Fitting a nanobody to an XRE family regulator

How does a protein grip a patch of oily side chains, exposed backbone and acidic groups? It must cover the oily parts without leaving buried polar groups short of partners. This is the problem posed by our target, an XRE family transcriptional regulator from Cyanophyceae. Nothing here is measured; structures and binding effects alike are computed.

Target: MGLVRLRIREFASERGWTIEEVSERSGIAYTTVKNYAKSPGLATVDVTSLQKLAQTFDVLMEDLFEVVQE

Starting nanobody: EVQLQASGGGFVQPGGSLRLSCAASGAVSNIIIPGWFRQAPGKEREFVSAIMVSSPGTHYYADSVKGRFTISRDNSKNTVYLQMNSLRAEDTATYYCAWLLFDSSGLLGEYWGQGTQVTVSS

Co-folded model of the target and the binder:
């Protein structure tokens, strides 16, 4: 099944941040950020959390997603 | 409530063309990634094509369809197309549209349409 993934680990790595740091900077609970970073498929993801992540990483919300080809 | 409707499948000879369409109905707040997948009997569902809707939009294609298939969208109608040219027997499958979007409640979800059958045979 083709899935999208969230580019949380990529953006964090570019900035030298841990997942804990992403949680602290975004205001999103650690377990939520960790789950978003691990899941290759998206269940229901809160639009407010995605907006917070985009703002934290200073990217467009659409940039948070990567299409998983093959 | 969001509903996707895929259409345009059919029977075609090798080398022929078909155009699939997928329309979203219901209240959506934002379409993020409209896409197409396919599944042949006895095989796993595989990715075909998708658009990242950010401006100017990034288009994705599986290697097996590059140069033959073209994905496009009509922003004013919440409709996405898959133009399939130079069709081969290996393209025979049920084609599904699947979109990543926010519904009217602001919840992100992957929404799947019912499949449309494409059969490429002599």
């Amino acid at each position: 099944m083709g899935l999208v993934r969230l580019r949380i680990r990529e953006f964090a790595s570019e900035r030298g941040w841990t997942i804990e740091e992403v949680s602290e900077r975004s205001g999103i609970a650690y377990t939520t950020v960790k789950n978003y970073a691990k899941s290759p498929g998206l269940a229901t993801v809160d639009v407010t959390s995605l907006q917070k992540l985009a703002q934290t990483f200073d990217v467009l919300m659409e940039d948070l997603f990567e299409v998983v080809q093959e | 409530e969001v509903q996707l409707q895929a259409s345009g499948g059919g029977f075609v000879q090798p080398g022929g063309s078909l155009r699939l369409s997928c329309a979203a109905s219901g209240a959506v707040s934002n379409i993020i990634i409209p896409g197409w997948f396919r599944q042949a009997p006895g095989k796993e569902r595989e990715f075909v094509s998708a658009i990242m809707v950010s401006s100017p939009g990034t288009h994705y294609y599986a290697d097996s369809v590059k140069g033959r298939f073209t994905i496009s969208r009509d922003n004013s109608k919440n409709t996405v197309y898959l133009q399939m040219n130079s069709l081969r027997a290996e393209d025979t499958a049920t084609y599904y549209c699947a979109w990543l979007l926010f519904d009217s409640s602001g919840l992100l979800g992957e929404y799947w349409g019912q499949g449309t059958q494409v059969t490429v045979s002599s």

Numbering is sequential along each chain, not an antibody scheme. Replacements are always in the nanobody, and each design is compared with the baseline, the best so far.

Is there any binding penalty from M52Y, G106V, L108N and E110R? M52 lies on target F65, and E110 grazes the target. G106 and L108 pair backbones with target V47 and V45, while L108 also covers target L42, V45 and F65. Yes, a penalty is predicted, and no reliable pose emerges. Polar asparagine may suit that oily patch poorly, though any of the replacements could be responsible.

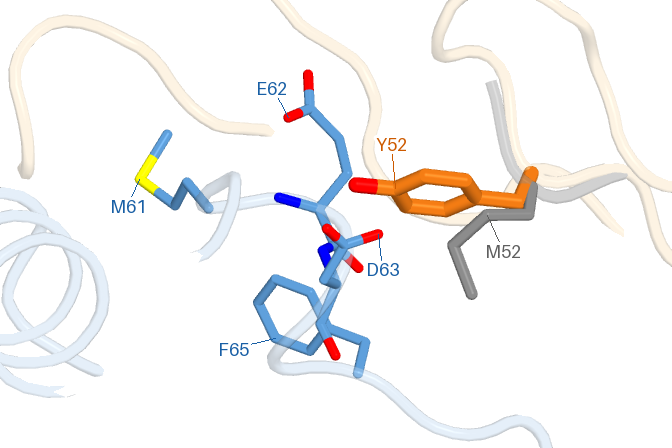
M52Y overlaid on the baseline pose near target E62 and F65, with the old side chain gray, the new orange and target residues blue. Throughout, dashed lines are the polar contacts of just the one model drawn; the text counts only contacts that most of the models share.

Where does N30D with L108Q stand? N30 in CDR1 has no lasting contact, while L108 in CDR3 covers the oily patch. It falls behind in predicted binding, with no dependable pose. The amide at 108 is the likelier cause, since it replaces a side chain that touches the target.

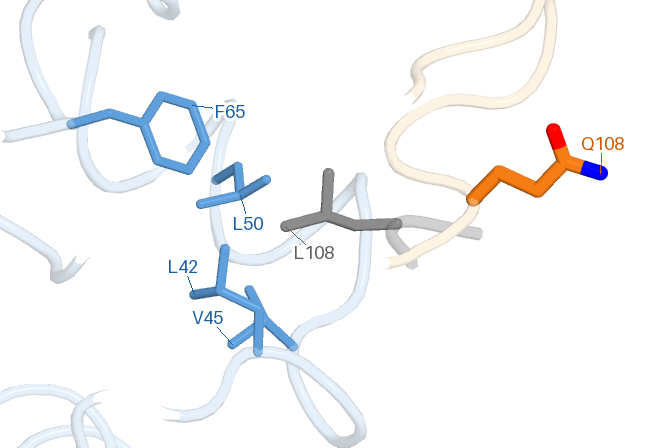
L108Q with target L42, V45, L50 and F65.

What is the effect of S54L with L108M? S54 in CDR2 brushes target E62, and L108 sits on target L42, V45 and F65. Predicted binding is about unchanged, so neither is kept. L54 rests against E62, and M108 retains leucine's contacts and adds target L50. Methionine, flexible and nonpolar, seems an acceptable substitute.

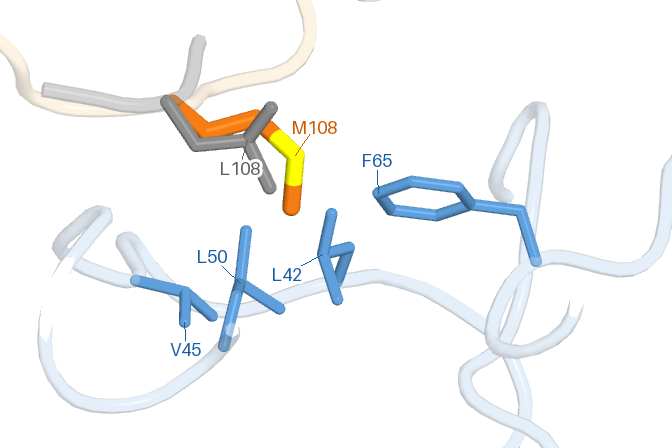
L108M among target L42, V45, L50 and F65.

Is the design with M52R and V53L worse at binding? In CDR2, M52 touches target F65 and V53 has no steady partner. No, it is predicted to be better, and becomes the baseline. R52 hydrogen-bonds to the backbone of target E62 and F65, while L53 stays unengaged. Arginine's long reach and hydrogen-bond donors plausibly explain the gain, although it is not tested alone.

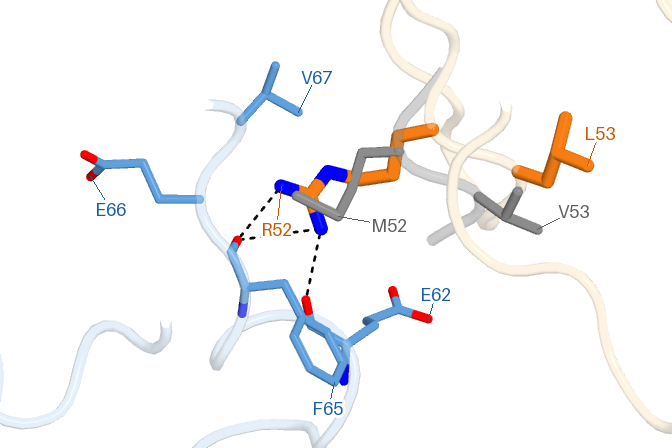
M52R and V53L beside target E62, F65, E66 and V67.

Do S54V, L100A, L108R and E110A cost anything? In this baseline, S54 meets target E62, L100 covers target V4 and F65, L108 covers target L42, L50 and F65, and E110 hydrogen-bonds to the backbone of target L3 and V4. Yes, the predicted cost is large, and the pose is uncertain. The alanines probably give up packing and hydrogen bonds, while arginine brings charge to an oily surface.

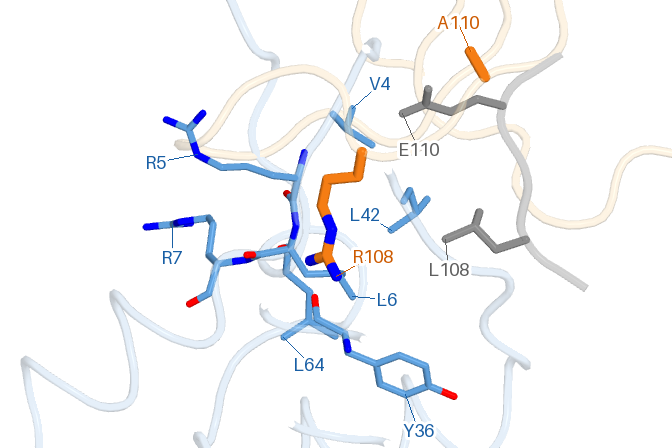
L108R and E110A overlaid on the baseline pose near target V4, L6 and L42.

How does R52M with L107K compare? R52 bonds to the target backbone, and L107 in CDR3 lies against target T44 and D46. It trails the baseline in predicted binding. M52 returns to target F65 without the hydrogen bonds, and K107 only skims target A43 and V45. This supports a role for arginine, though lysine may share the blame.

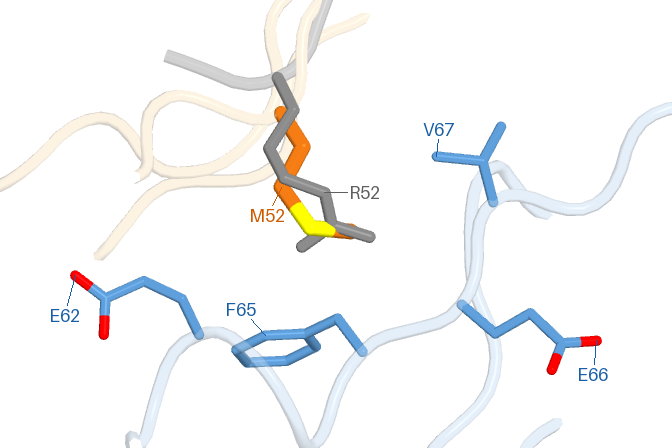
R52M beside target E62, F65, E66 and V67.

What do I33V and G35R do to binding? In CDR1, I33 contacts target L3 and V67, and G35 just reaches L3. Predicted binding suffers badly, with no trustworthy pose. Valine is a small trim, whereas arginine adds bulk and charge where there was no side chain, making it the stronger suspect.

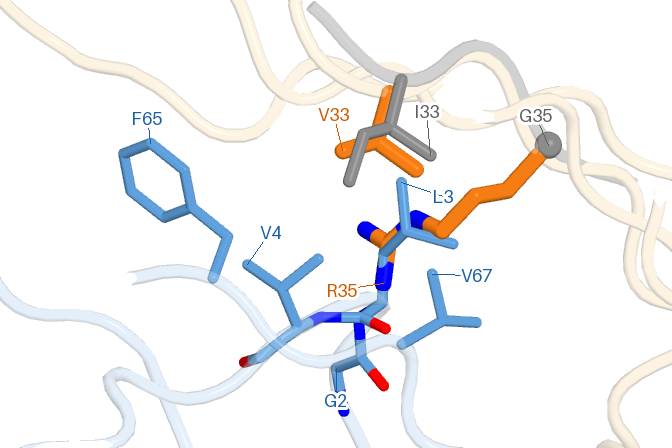
I33V and G35R overlaid on the baseline pose near target L3, F65 and V67.

Do G35A, L100F, L107P and L108Y weaken binding? G35 grazes target L3, L100 covers target V4 and F65, L107 meets target T44 and D46, and L108 pairs backbones with target V45. Yes, the predicted weakening is severe, and the pose is unresolved. The rings may crowd the interface, and proline may distort the CDR3 stretch that pairs with the target.

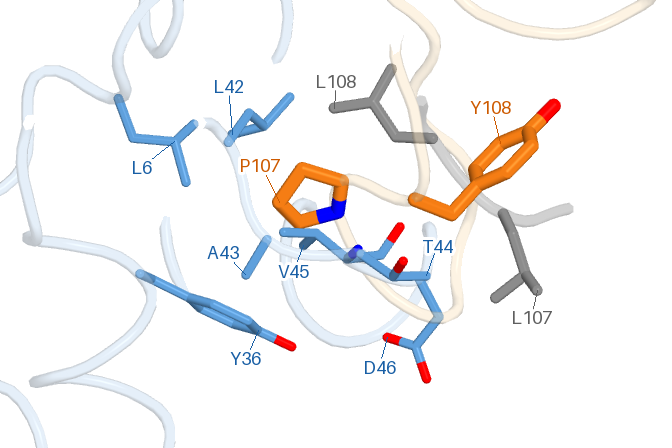
L107P and L108Y overlaid on the baseline pose near target L42, T44, V45 and D46.

Is there a price for I33F and A50K? Both old residues face target L3 and V67, I33 closely and A50, in CDR2, only lightly. Yes, a heavy one is predicted, with no credible pose. There may be little room here for a ring, or little tolerance for a buried charge.

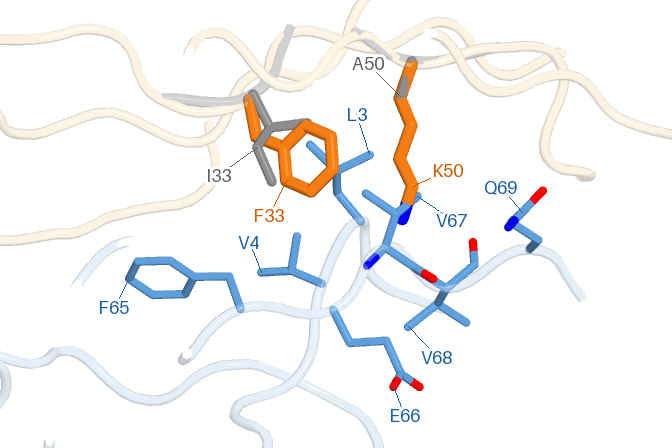
I33F and A50K overlaid on the baseline pose near target L3, F65 and V67.

Where do R52K, S55T, L100D and L108I leave us? R52 bonds to the backbone of target E62 and F65, S55 has no regular contact, and L100 and L108 both touch F65. We land far behind in predicted binding, without a settled pose. Aspartate against target V4 and F65 looks especially costly, though lysine also offers fewer hydrogen-bond donors than arginine.

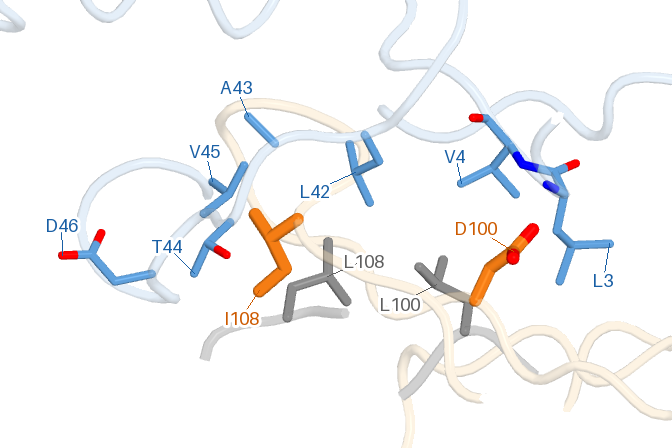
L108I and L100D overlaid on the baseline pose near target V4, L42 and V45.

How do S54K, A98W, L100N and E110Y affect binding? S54 touches target E62, A98 brushes target L3, L100 covers target V4 and F65, and E110 bonds to the L3 and V4 backbone. The predicted effect is unfavourable. K54 stays against E62 and W98 finds no steady partner, while N100 loses F65 and Y110 loses the bond to L3. Nanobody R52 also sits near the like charge of target R7. These setbacks apparently outweigh a new hydrogen bond from nanobody S55 to target D63.

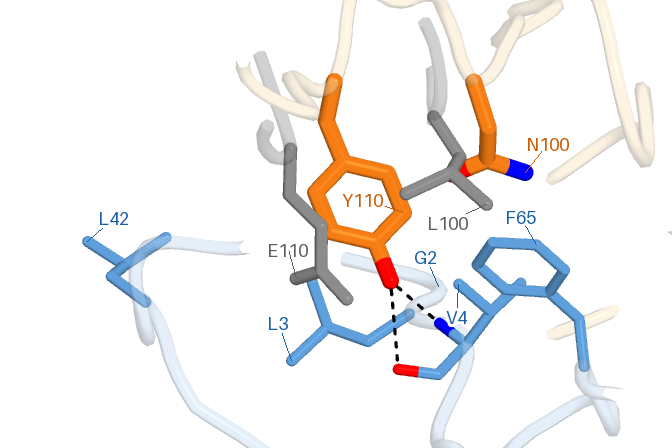
E110Y and L100N with target L3, V4, L42 and F65.

Is the design with I33M and A50F a poorer binder? I33 rests on target L3 and V67, which A50 hardly reaches. Yes, it is predicted to be poorer, and its pose is unclear. Both replacements are nonpolar, so shape or crowding is a likelier problem than polarity.

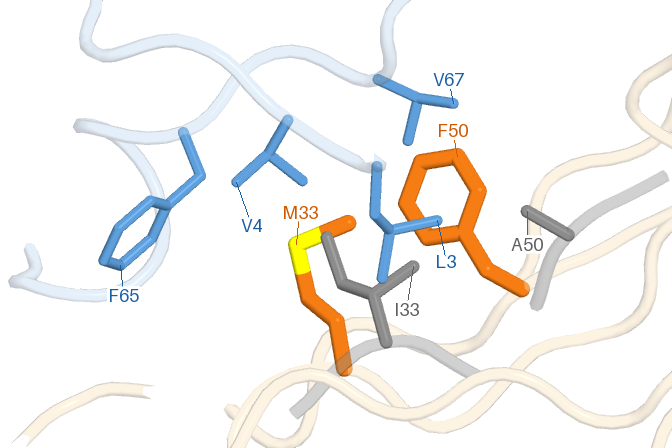
I33M and A50F overlaid on the baseline pose near target L3, F65 and V67.

Any penalty from I33W with L108T? I33 covers target L3 and V67, and L108 covers target L42, L50 and F65. Yes, a large one is predicted, with no convincing pose. Tryptophan may overfill one site while short, polar threonine underfills the other.

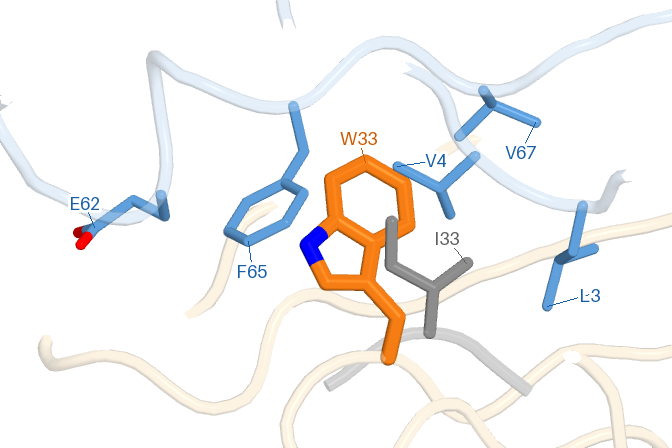
I33W overlaid on the baseline pose near target L3, F65 and V67.

Where does the design with I33V, G106Y, L107K and L108M stand? I33 touches target L3 and V67, L107 touches target T44 and D46, and G106 and L108 pair backbones with target V47 and V45. It moves ahead in predicted binding and becomes the baseline. The backbone pairing survives, Y106 adds packing on V47, and K107 lies along T44 and D46. V33 lets go of V67, and M108 of target F65. Tyrosine's added surface is a plausible source of the gain, but is not isolated. Notice that I33V and L107K both appeared in losing designs, so their company matters.

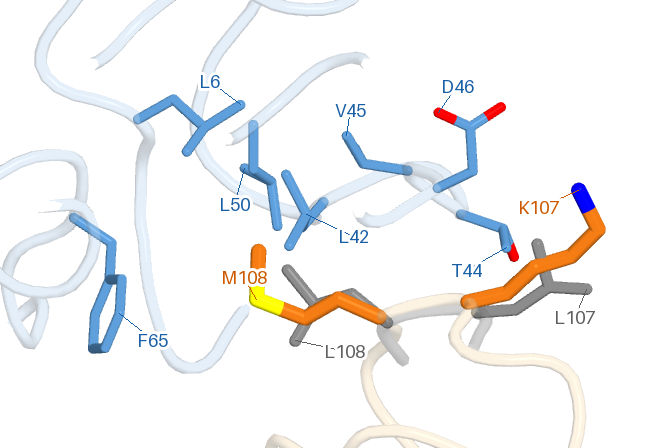
L108M and L107K with target L42, T44, V45, D46 and L50.

What is the effect of I32L with F102I? I32 in CDR1 rests on target F65, and F102 in CDR3 on target V47 and L50. Predicted binding improves greatly, giving a new baseline. L32 keeps F65, I102 keeps only V47, and nanobody V33 now reaches target V67. The loops may seat more comfortably, but the contacts hardly explain so large a gain.

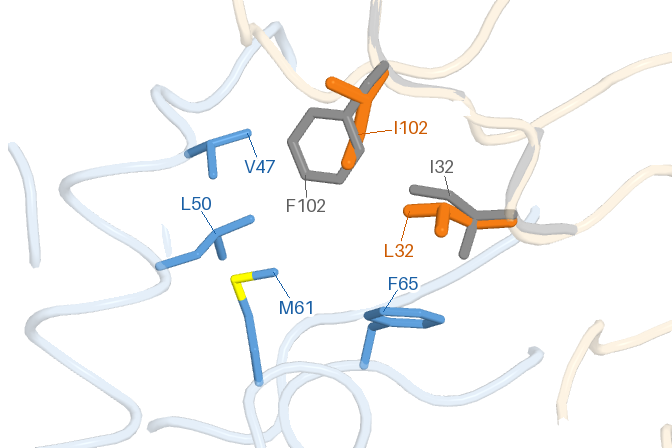
F102I and I32L with target V47, L50, M61 and F65.

Is binding worse with L32Q and E110R? L32 covers target F65, and E110 bonds to the backbone of target L3 and V4. Yes, it is predicted to be far worse, with no reliable pose. Glutamine puts a polar group against the ring, and arginine cannot accept hydrogen bonds as glutamate does; either could matter.

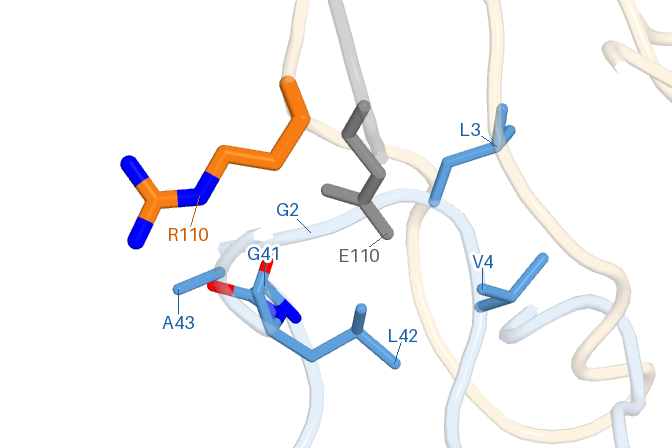
E110R overlaid on the baseline pose near target G2, L3, V4 and L42.

Do L53I and M108L carry a penalty? L53 has no steady contact, while M108 touches target L50 and pairs backbones with target V45. Yes, predicted binding falls. I53 remains unengaged, and L108 keeps methionine's contacts and adds target L42, so the contacts do not explain the loss.

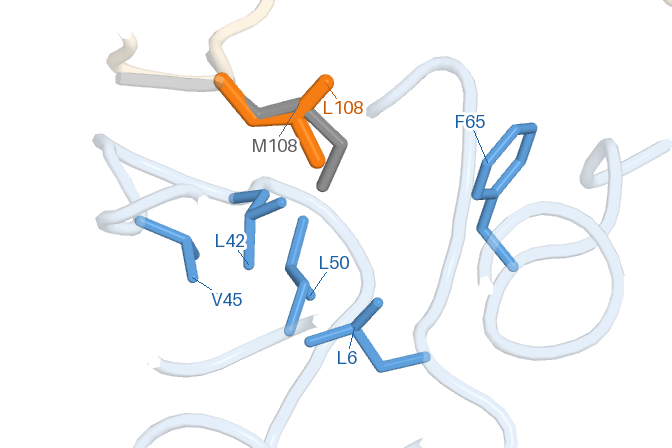
M108L among target L42, V45, L50 and F65.

The best design therefore carries I32L, I33V, M52R, V53L, F102I, G106Y, L107K and L108M. It is predicted to bind far better than the start, with moderate confidence in the modelled interface.

Final nanobody: EVQLQASGGGFVQPGGSLRLSCAASGAVSNILVPGWFRQAPGKEREFVSAIRLSSPGTHYYADSVKGRFTISRDNSKNTVYLQMNSLRAEDTATYYCAWLLIDSSYKMGEYWGQGTQVTVSS

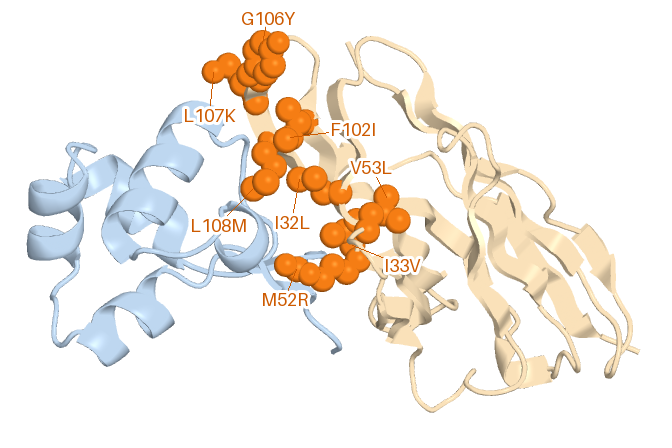
The final complex, target pale blue and nanobody pale orange, with side chains that differ from the start as orange spheres.

So what does this target want? The predictions favor medium-sized nonpolar side chains at nanobody positions 32, 33, 100, 102 and 108, covering target L3, V4, V47, L50, F65 and V67. Framework F47 and Y60, never varied, lie on target V67 and Q69. The predictions also favor CDR3 backbone pairing with target V45 and V47, with tyrosine at 106 resting on V47. Charged groups belong where they find partners: nanobody R52 and E110 on exposed target backbone, and K107 in a salt bridge with target D46.

They disfavor polar or charged side chains at 32, 100 and 108, bulk at 33, 35 and 50, and giving up R52 or E110. Since every design changes several positions together, these preferences remain inferences.